Q: The target is a RelE family toxin from a type II toxin-antitoxin system of Lactobacillales: MYQLSWFKEAVTEYQKLDGSQKLQIKKGIARITERGMQAGKLLAKKKYDLSMCREIKMRRLGLRIVFKQNNQAIQIIDIVCVGKRSDEAVYEQAAKLLGLLP

The starting binder is an antibody Fv, numbered sequentially along each chain: VH: QVQLVQSGAEVKKPGASVKVSCKASGYTFLDYYMNWMRQAPGQGLEWMGWIVPEFGSTTYADKFQGRVTFTLDTSISTAYMELSRLRSDDTAVYYCARFKDSDYTFDMYWGQGTLVTVSS VL: DVVMTQSPLSLPVTLGQPASISCRSSQSVPISYGKTQLHWYLQKPGQSPQLLIYLVSNRASGVPDRFSGSGSGTDFTLKISRVEAEDVGVYYCMQDSSNSTTFGQGTKLEIK

The predicted pose of the binder on its target:
């Protein structure tokens, strides 16, 4: 089992979701807790090097969870962002929160 | 009216642990992060980390990773900070503080502080 | 981690004169919901810290208009247009990132 550390923005995004969206995010979170980084797939590279991140796509509702290995502890997974996003919006938000935007 | 009331001063020996409580009132406890800071005598403020009450998720500053644990008792709206393997340079006033999670407003409420003295 | 560097660390000022405190971050201060997460606190002698300025330039409730904040990216400034005796204390900048919070070292404002 892995421990999770949520980015503040991810908590805020989650709290804005409706009940059915929250349930889907919780299922993805449970999968990350069980499987760690193997719960998701690598983000496609764009303008930014997001190779430290993985994502889970929730196809029915278009929801995404972006997560990464914690820098300090191997058993900790950081939840970077959650919510409904296009591919480009996900990459930009993740880059923004990881300090990769100029 | 938001209030954070902390437990009283503690005197500890090196190698011991201390657990500081922070009782919250005047708001919905689960809706806000709880931060922990400390301030050694004559020194600046130092962030120790926070806990997200809804998930029990913790984030610890690098310096304290492995020595600090944040916990909650939601039935009494109380947060706890436990620091282990105390050293003399852990002597400080410890604060809890609630930050407002808002797009356009920012409020902070600090506890009154808890002096922890570590001496042999 | 982000390092917040304040200057000066000691600031003796004559009553009624202006004061200016610089805060520089080692990385661009995060923007959350279009708002730069940079704040200023004052800790008066014997008291808990109190919020002065939030999100770069917004005064907290009860803070006089002689206090102002500005800046972007890595460089931020707190200004006091006319220092009063009640302004004595230690001023801290703070950045509030997605997974950390960092204070500057503090600037001790004293009346000469």
């Amino acid at each position: 089992m892995y421990q999770l550390s949520w980015f503040k923005e991810a908590v805020t995004e989650y709290q804005k979701l409706d009940g059915s969206q929250k349930l889907q995010i919780k299922k993805g979170i449970a999968r990350i807790t069980e499987r760690g980084m193997q719960a998701g797939k690598l983000l496609a590279k764009k303008k930014y090097d997001l190779s430290m991140c993985r994502e889970i796509k929730m196809r029915r509702l278009g929801l995404r969870i972006v997560f990464k290995q914690n820098n300090q502890a191997i058993q900790i997974i950081d939840i970077v962002c959650v919510g409904k996003r296009s591919d480009e919006a996900v990459y930009e938000q993740a880059a923004k929160l990881l300090g990769l935007l100029p | 009216q938001v209030q954070l009331v902390q437990s009283g001063a503690e005197v500890k020996k090196p190698g011991a642990s201390v657990k500081v409580s922070c009782k919250a009132s005047g708001y919905t406890f689960l809706d806000y992060y709880m931060n922990w800071m400390r301030q050694a005598p004559g020194q600046g403020l130092e962030w120790m980390g926070w806990i997200v009450p809804e998930f029990g998720s913790t984030t610890y500053a690098d310096k304290f990773q492995g020595r600090v644990t944040f916990t909650l008792d939601t039935s009494i709206s109380t947060a706890y900070m436990e620091l282990s393997r105390l050293r003399s340079d852990d002597t400080a006033v410890y604060y809890c503080a609630r930050f407002k999670d808002s797009d356009y407003t920012f409020d902070m409420y600090w506890g009154q502080g808890t002096l922890v003295t570590v001496s042999s | 981690d982000v390092v917040m560097t304040q200057s000066p660390l000691s600031l003796p000022v004559t009553l009624g004169q202006p004061a200016s405190i610089s805060c520089r971050s080692s990385q661009s201060v995060p923007i959350s919901y279009g708002k730069t997460q940079l704040h200023w606190y004052l800790q008066k002698p014997g008291q808990s810290p109190q919020l002065l300025i939030y999100l770069v330039s917004n005064r907290a409730s009860g803070v006089p208009d002689r206090f102002s904040g500005s800046g972007s990216g890595t460089d931020f400034t707190l200004k006091i247009s006319r220092v009063e005796a009640e302004d004595v204390g230690v001023y801290y900048c703070m950045q509030d990132s997605s997974n950390s919070t960092t204070f500057g070292q503090g600037t001790k404002l004293e009346i000469k």

How does it sit?

A: It surrounds target K8: heavy Y33 and W50 lie against that lysine, and light D96 forms a salt bridge with it. Light S32 and S98 hydrogen-bond to target E9, heavy F55 rests on target W6 and Y14, and heavy D103 pairs with target K16. All structures and binding effects here are computed, so experiments might disagree.

Q: If we make heavy F55M, do we lose affinity?

A: No, predicted affinity is kept. In CDR-H2, methionine covers target W6 and Y14 as the ring did and adds V11, while heavy E54 gains a salt bridge to target K22. Either hydrophobic side chain seems to serve, and F55 stays.

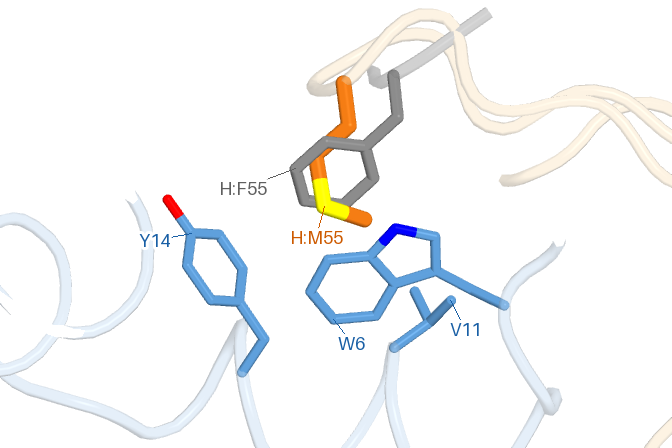
Heavy F55M, with the old side chain gray, the new one orange, and target W6, V11 and Y14 blue. Only one of the repeated predictions is pictured each time, with dashes for its possible hydrogen bonds; some don't hold up in repeat predictions, and the text doesn't count them.

Q: Is binding lost with heavy W50V?

A: Yes, predicted binding declines. The CDR-H2 tryptophan lies against target K8, and valine is probably too small to replace that surface, though its placement is uncertain. W50 stays.

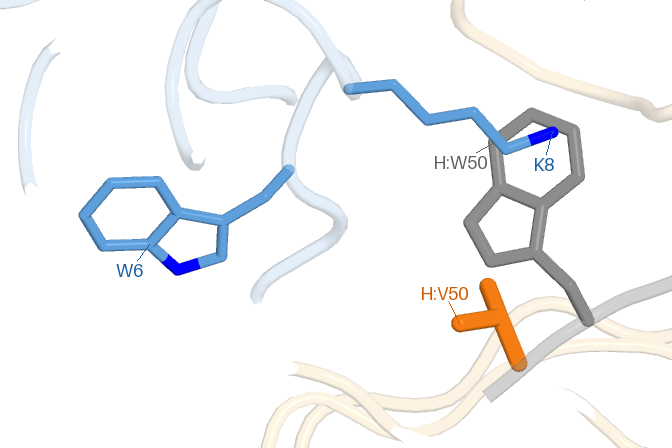
Heavy W50V with target W6 and K8.

Q: Following light S97D, how does the mutant compare with the best design so far?

A: It is predicted to bind comparably. This CDR-L3 residue hydrogen-bonds to target K8 through its backbone before and after, which may be why the side chain matters little. Serine is retained.

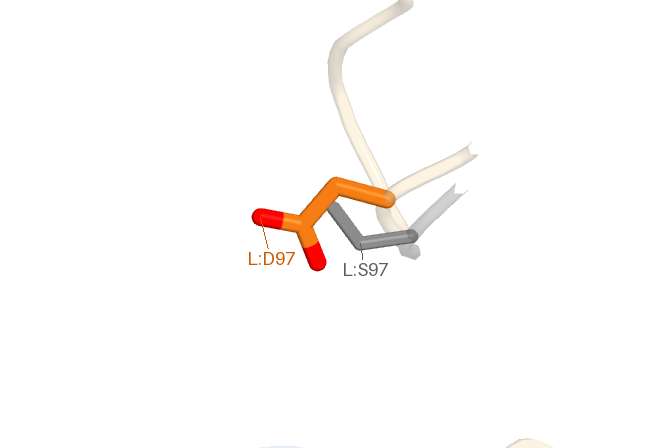
The light S97D substitution.

Q: Does heavy D101P make a better or a worse binder?

A: A better one, by prediction, and it is carried forward. In CDR-H3, aspartate hydrogen-bonds to target T12, whereas proline only grazes target K8, and heavy D103 loses its bridge to target K16. These contacts don't explain the gain; proline may favor a useful loop shape.

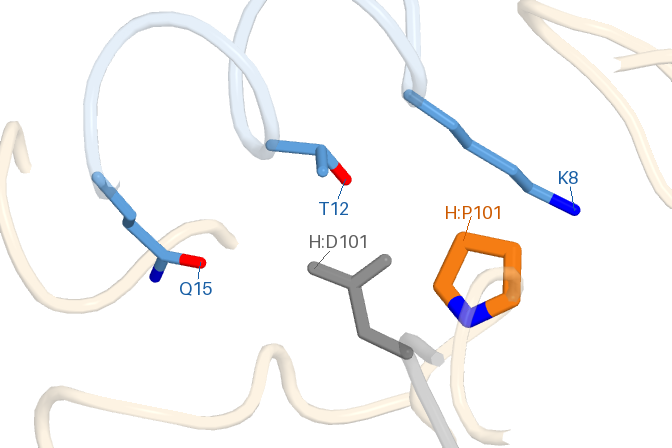
Heavy D101P with target K8, T12 and Q15.

Q: Is heavy F99E harmful or helpful?

A: Helpful in the model, so it joins heavy D101P. The CDR-H3 phenylalanine hardly reaches target K8, while glutamate forms a salt bridge with it, a plausible source of the gain. Heavy Y33 also bonds to that lysine's backbone and heavy P101 settles against target V11 and T12, although light S97 loses its backbone bond.

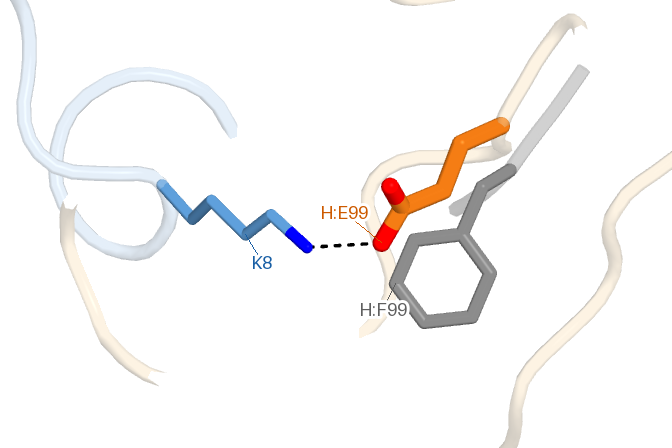
Heavy F99E with target K8.

Q: If we make heavy D103Q, do we lose affinity?

A: Yes, predicted affinity falls. In the best design so far, this CDR-H3 aspartate again bridges to target K16. Glutamine touches and hydrogen-bonds to the lysine, but the missing charge probably matters. Heavy E54 also loses its bonds to target Y14 and K26, and heavy P101 leaves target V11. D103 stays.

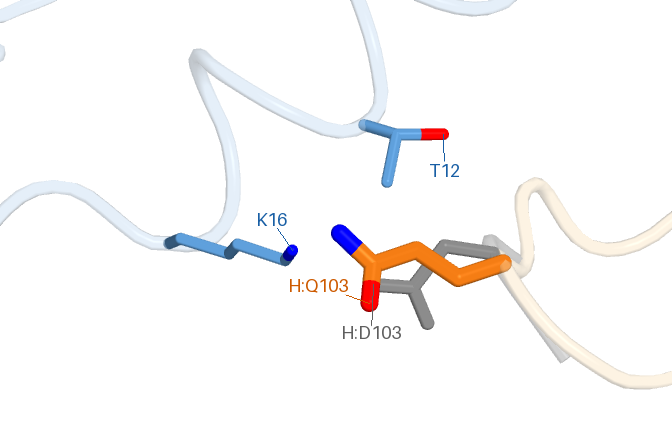
Heavy D103Q with target T12 and K16.

Q: Is binding lost with heavy T59Y?

A: Yes, modelled binding declines sharply. The CDR-H2 threonine hydrogen-bonds to S5 on a target strand, while tyrosine merely leans on it. The spot seems to suit a small polar side chain, and threonine remains.

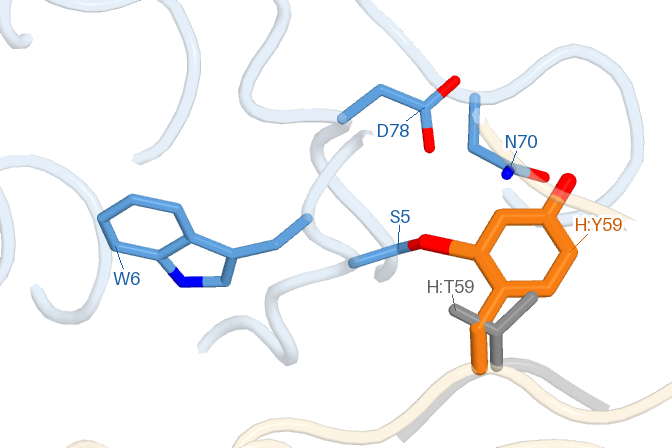
Heavy T59Y with target S5, W6, N70 and D78.

Q: How does the light S32I mutant compare with the best design so far?

A: It is expected to bind worse and is set aside. The CDR-L1 serine hydrogen-bonds to target E9. Isoleucine touches that glutamate but has no hydroxyl to offer its carboxylate, a likely cost. Neighboring light Y33 loses its hold on E9 too.

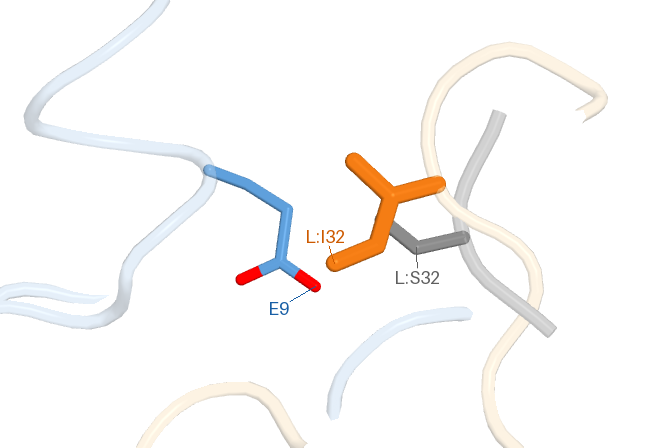
Light S32I with target E9.

Q: Would you assess whether heavy T58A gives a better or a worse binder?

A: A better binder, as computed, and it is kept alongside heavy F99E+D101P. Both threonine and alanine at this CDR-H2 position only brush target L4 and S5, so the contacts leave the improvement unexplained.

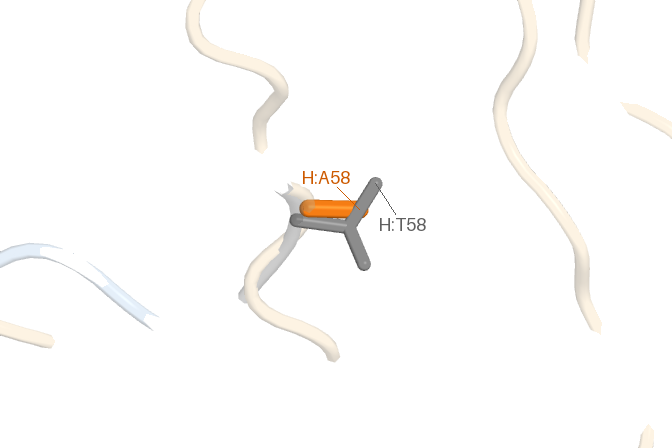
The heavy T58A substitution.

Q: Is light T101K harmful or helpful?

A: Helpful, the prediction suggests, and it is carried forward. The CDR-L3 threonine by now only skims target K8, and lysine makes no stable target contact. Around it, light Q37 and the backbone of light D96 gain hydrogen bonds to K8, while heavy E99 loses its salt bridge. The benefit may come indirectly from this rearrangement.

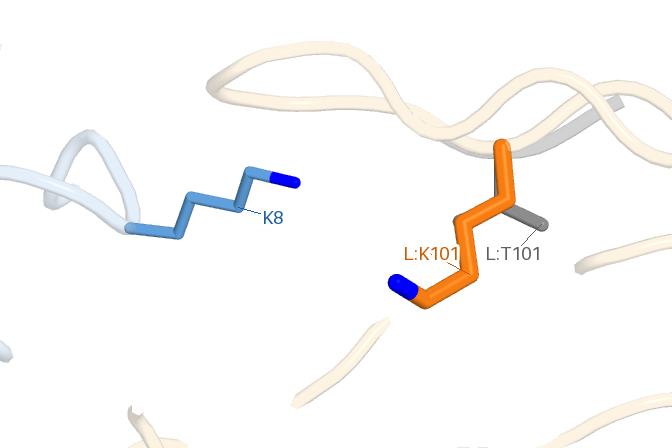
Light T101K with target K8.

Q: If we make heavy D103P, do we lose affinity?

A: Yes, computed affinity falls. Proline rests on target T12 and gives up the bridge to target K16. Heavy S102, light Y33 and light D96 lose hydrogen bonds as well. As with glutamine, removing the charge appears costly, so aspartate stays.

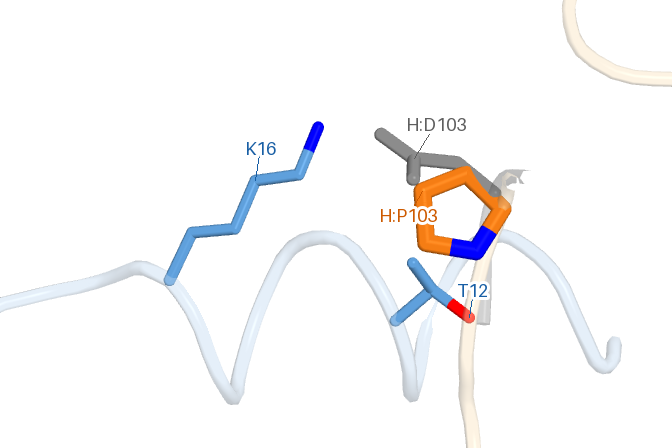
Heavy D103P with target T12 and K16.

Q: Is binding lost with heavy S57E?

A: Yes, binding is predicted to decline, so serine remains. In CDR-H2 it sits against target L4; glutamate keeps that contact and also touches and hydrogen-bonds to target W6. Added contacts don't account for a loss, though placing a charge among hydrophobic residues could.

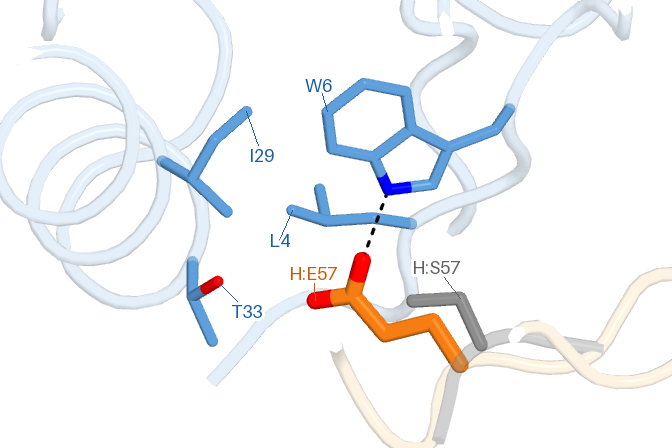
Heavy S57E with target L4, W6, I29 and T33.

Q: Following heavy P101N, how does binding compare with the best design so far?

A: It is worse in the model. Proline now lies against V11 and Q15 on the target helix, whereas asparagine contacts target K8, and heavy S102, light Y33 and light D96 lose hydrogen bonds. Proline is kept, having outranked both aspartate and asparagine, perhaps through its rigid, nonpolar ring.

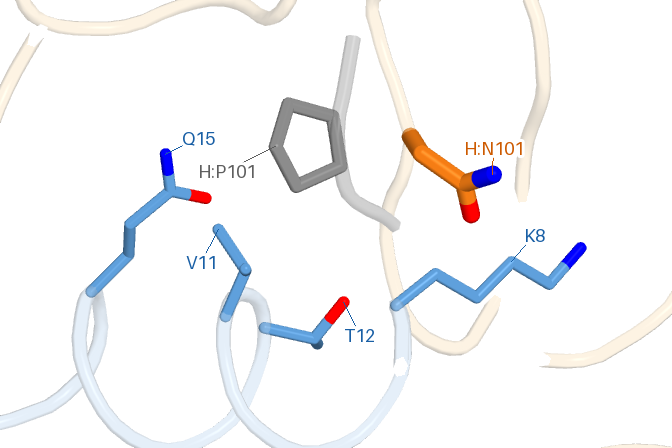
Heavy P101N with target K8, V11, T12 and Q15.

Q: Does light Y33F make a better or a worse binder?

A: Neither; predicted binding stays comparable. The CDR-L1 ring still covers target E9, T12 and E13, but the hydrogen bonds to E13 and the E9 backbone disappear, and heavy F55 leaves target K26. The ring seems to matter more than its hydroxyl. Tyrosine is retained.

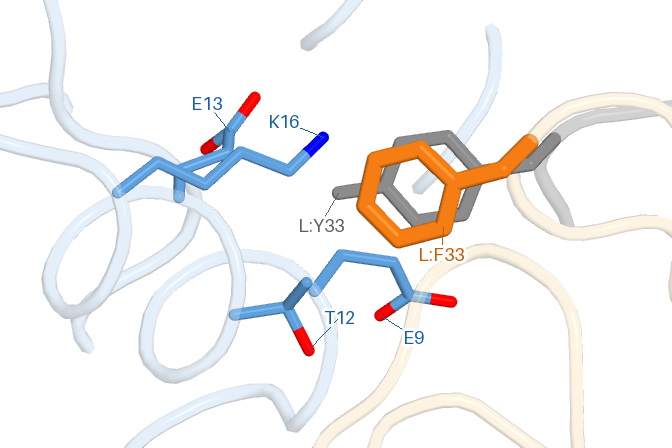
Light Y33F with target E9, T12, E13 and K16.

Q: Is light S32R harmful or helpful?

A: Very harmful, by prediction, so serine stays. Arginine replaces the hydrogen bond to target E9 with a salt bridge, but both it and light K101 end up close to positively charged target K8. Heavy E99 regains its bridge, yet heavy F55 loses target K26 and I29, and heavy S102 loses target T12. Repulsion and bulk probably outweigh the new charge pairs.

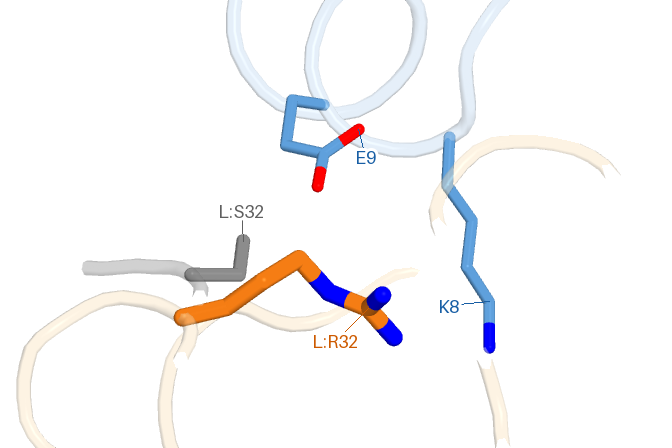
Light S32R with target K8 and E9.

Q: Which design is best overall?

A: The one with heavy T58A+F99E+D101P and light T101K, predicted to bind far better than the start, with a confidently modelled interface: VH: QVQLVQSGAEVKKPGASVKVSCKASGYTFLDYYMNWMRQAPGQGLEWMGWIVPEFGSATYADKFQGRVTFTLDTSISTAYMELSRLRSDDTAVYYCAREKPSDYTFDMYWGQGTLVTVSS VL: DVVMTQSPLSLPVTLGQPASISCRSSQSVPISYGKTQLHWYLQKPGQSPQLLIYLVSNRASGVPDRFSGSGSGTDFTLKISRVEAEDVGVYYCMQDSSNSKTFGQGTKLEIK

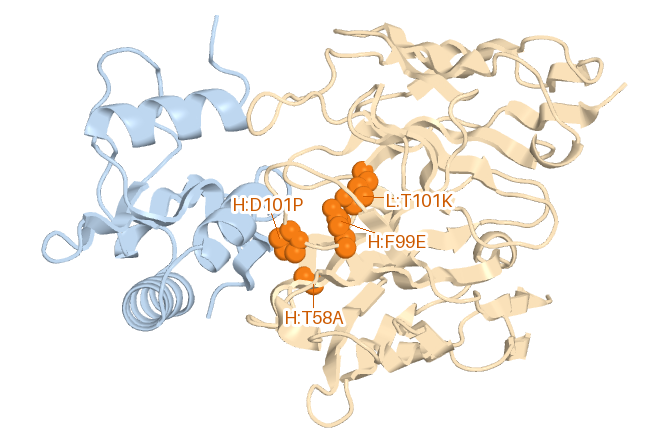
The final complex, with the target pale blue, the binder pale orange and the substituted side chains as orange spheres.

Q: What does this target want from a binder?

A: The predictions favor enclosing target K8 with aromatic rings at heavy 33 and 50, an acid at light 96 and a hydrogen-bonding partner at light 37. Along the same helix, they favor serines at light 32 and 98 for target E9, a ring at light 33, proline at heavy 101 and aspartate at heavy 103 for target K16. Heavy 55 suits a hydrophobic side chain against target W6 and Y14, heavy E54 pairs with target K26, and heavy 59 suits a small hydroxyl-bearing residue for target S5. Heavy A58, heavy E99 and light K101 are favored too, though none holds a steady target contact in the final model.

The predictions argue against shrinking heavy W50, putting bulk at heavy 59 or light 32, adding an acid at heavy 57, or removing the one at heavy 103.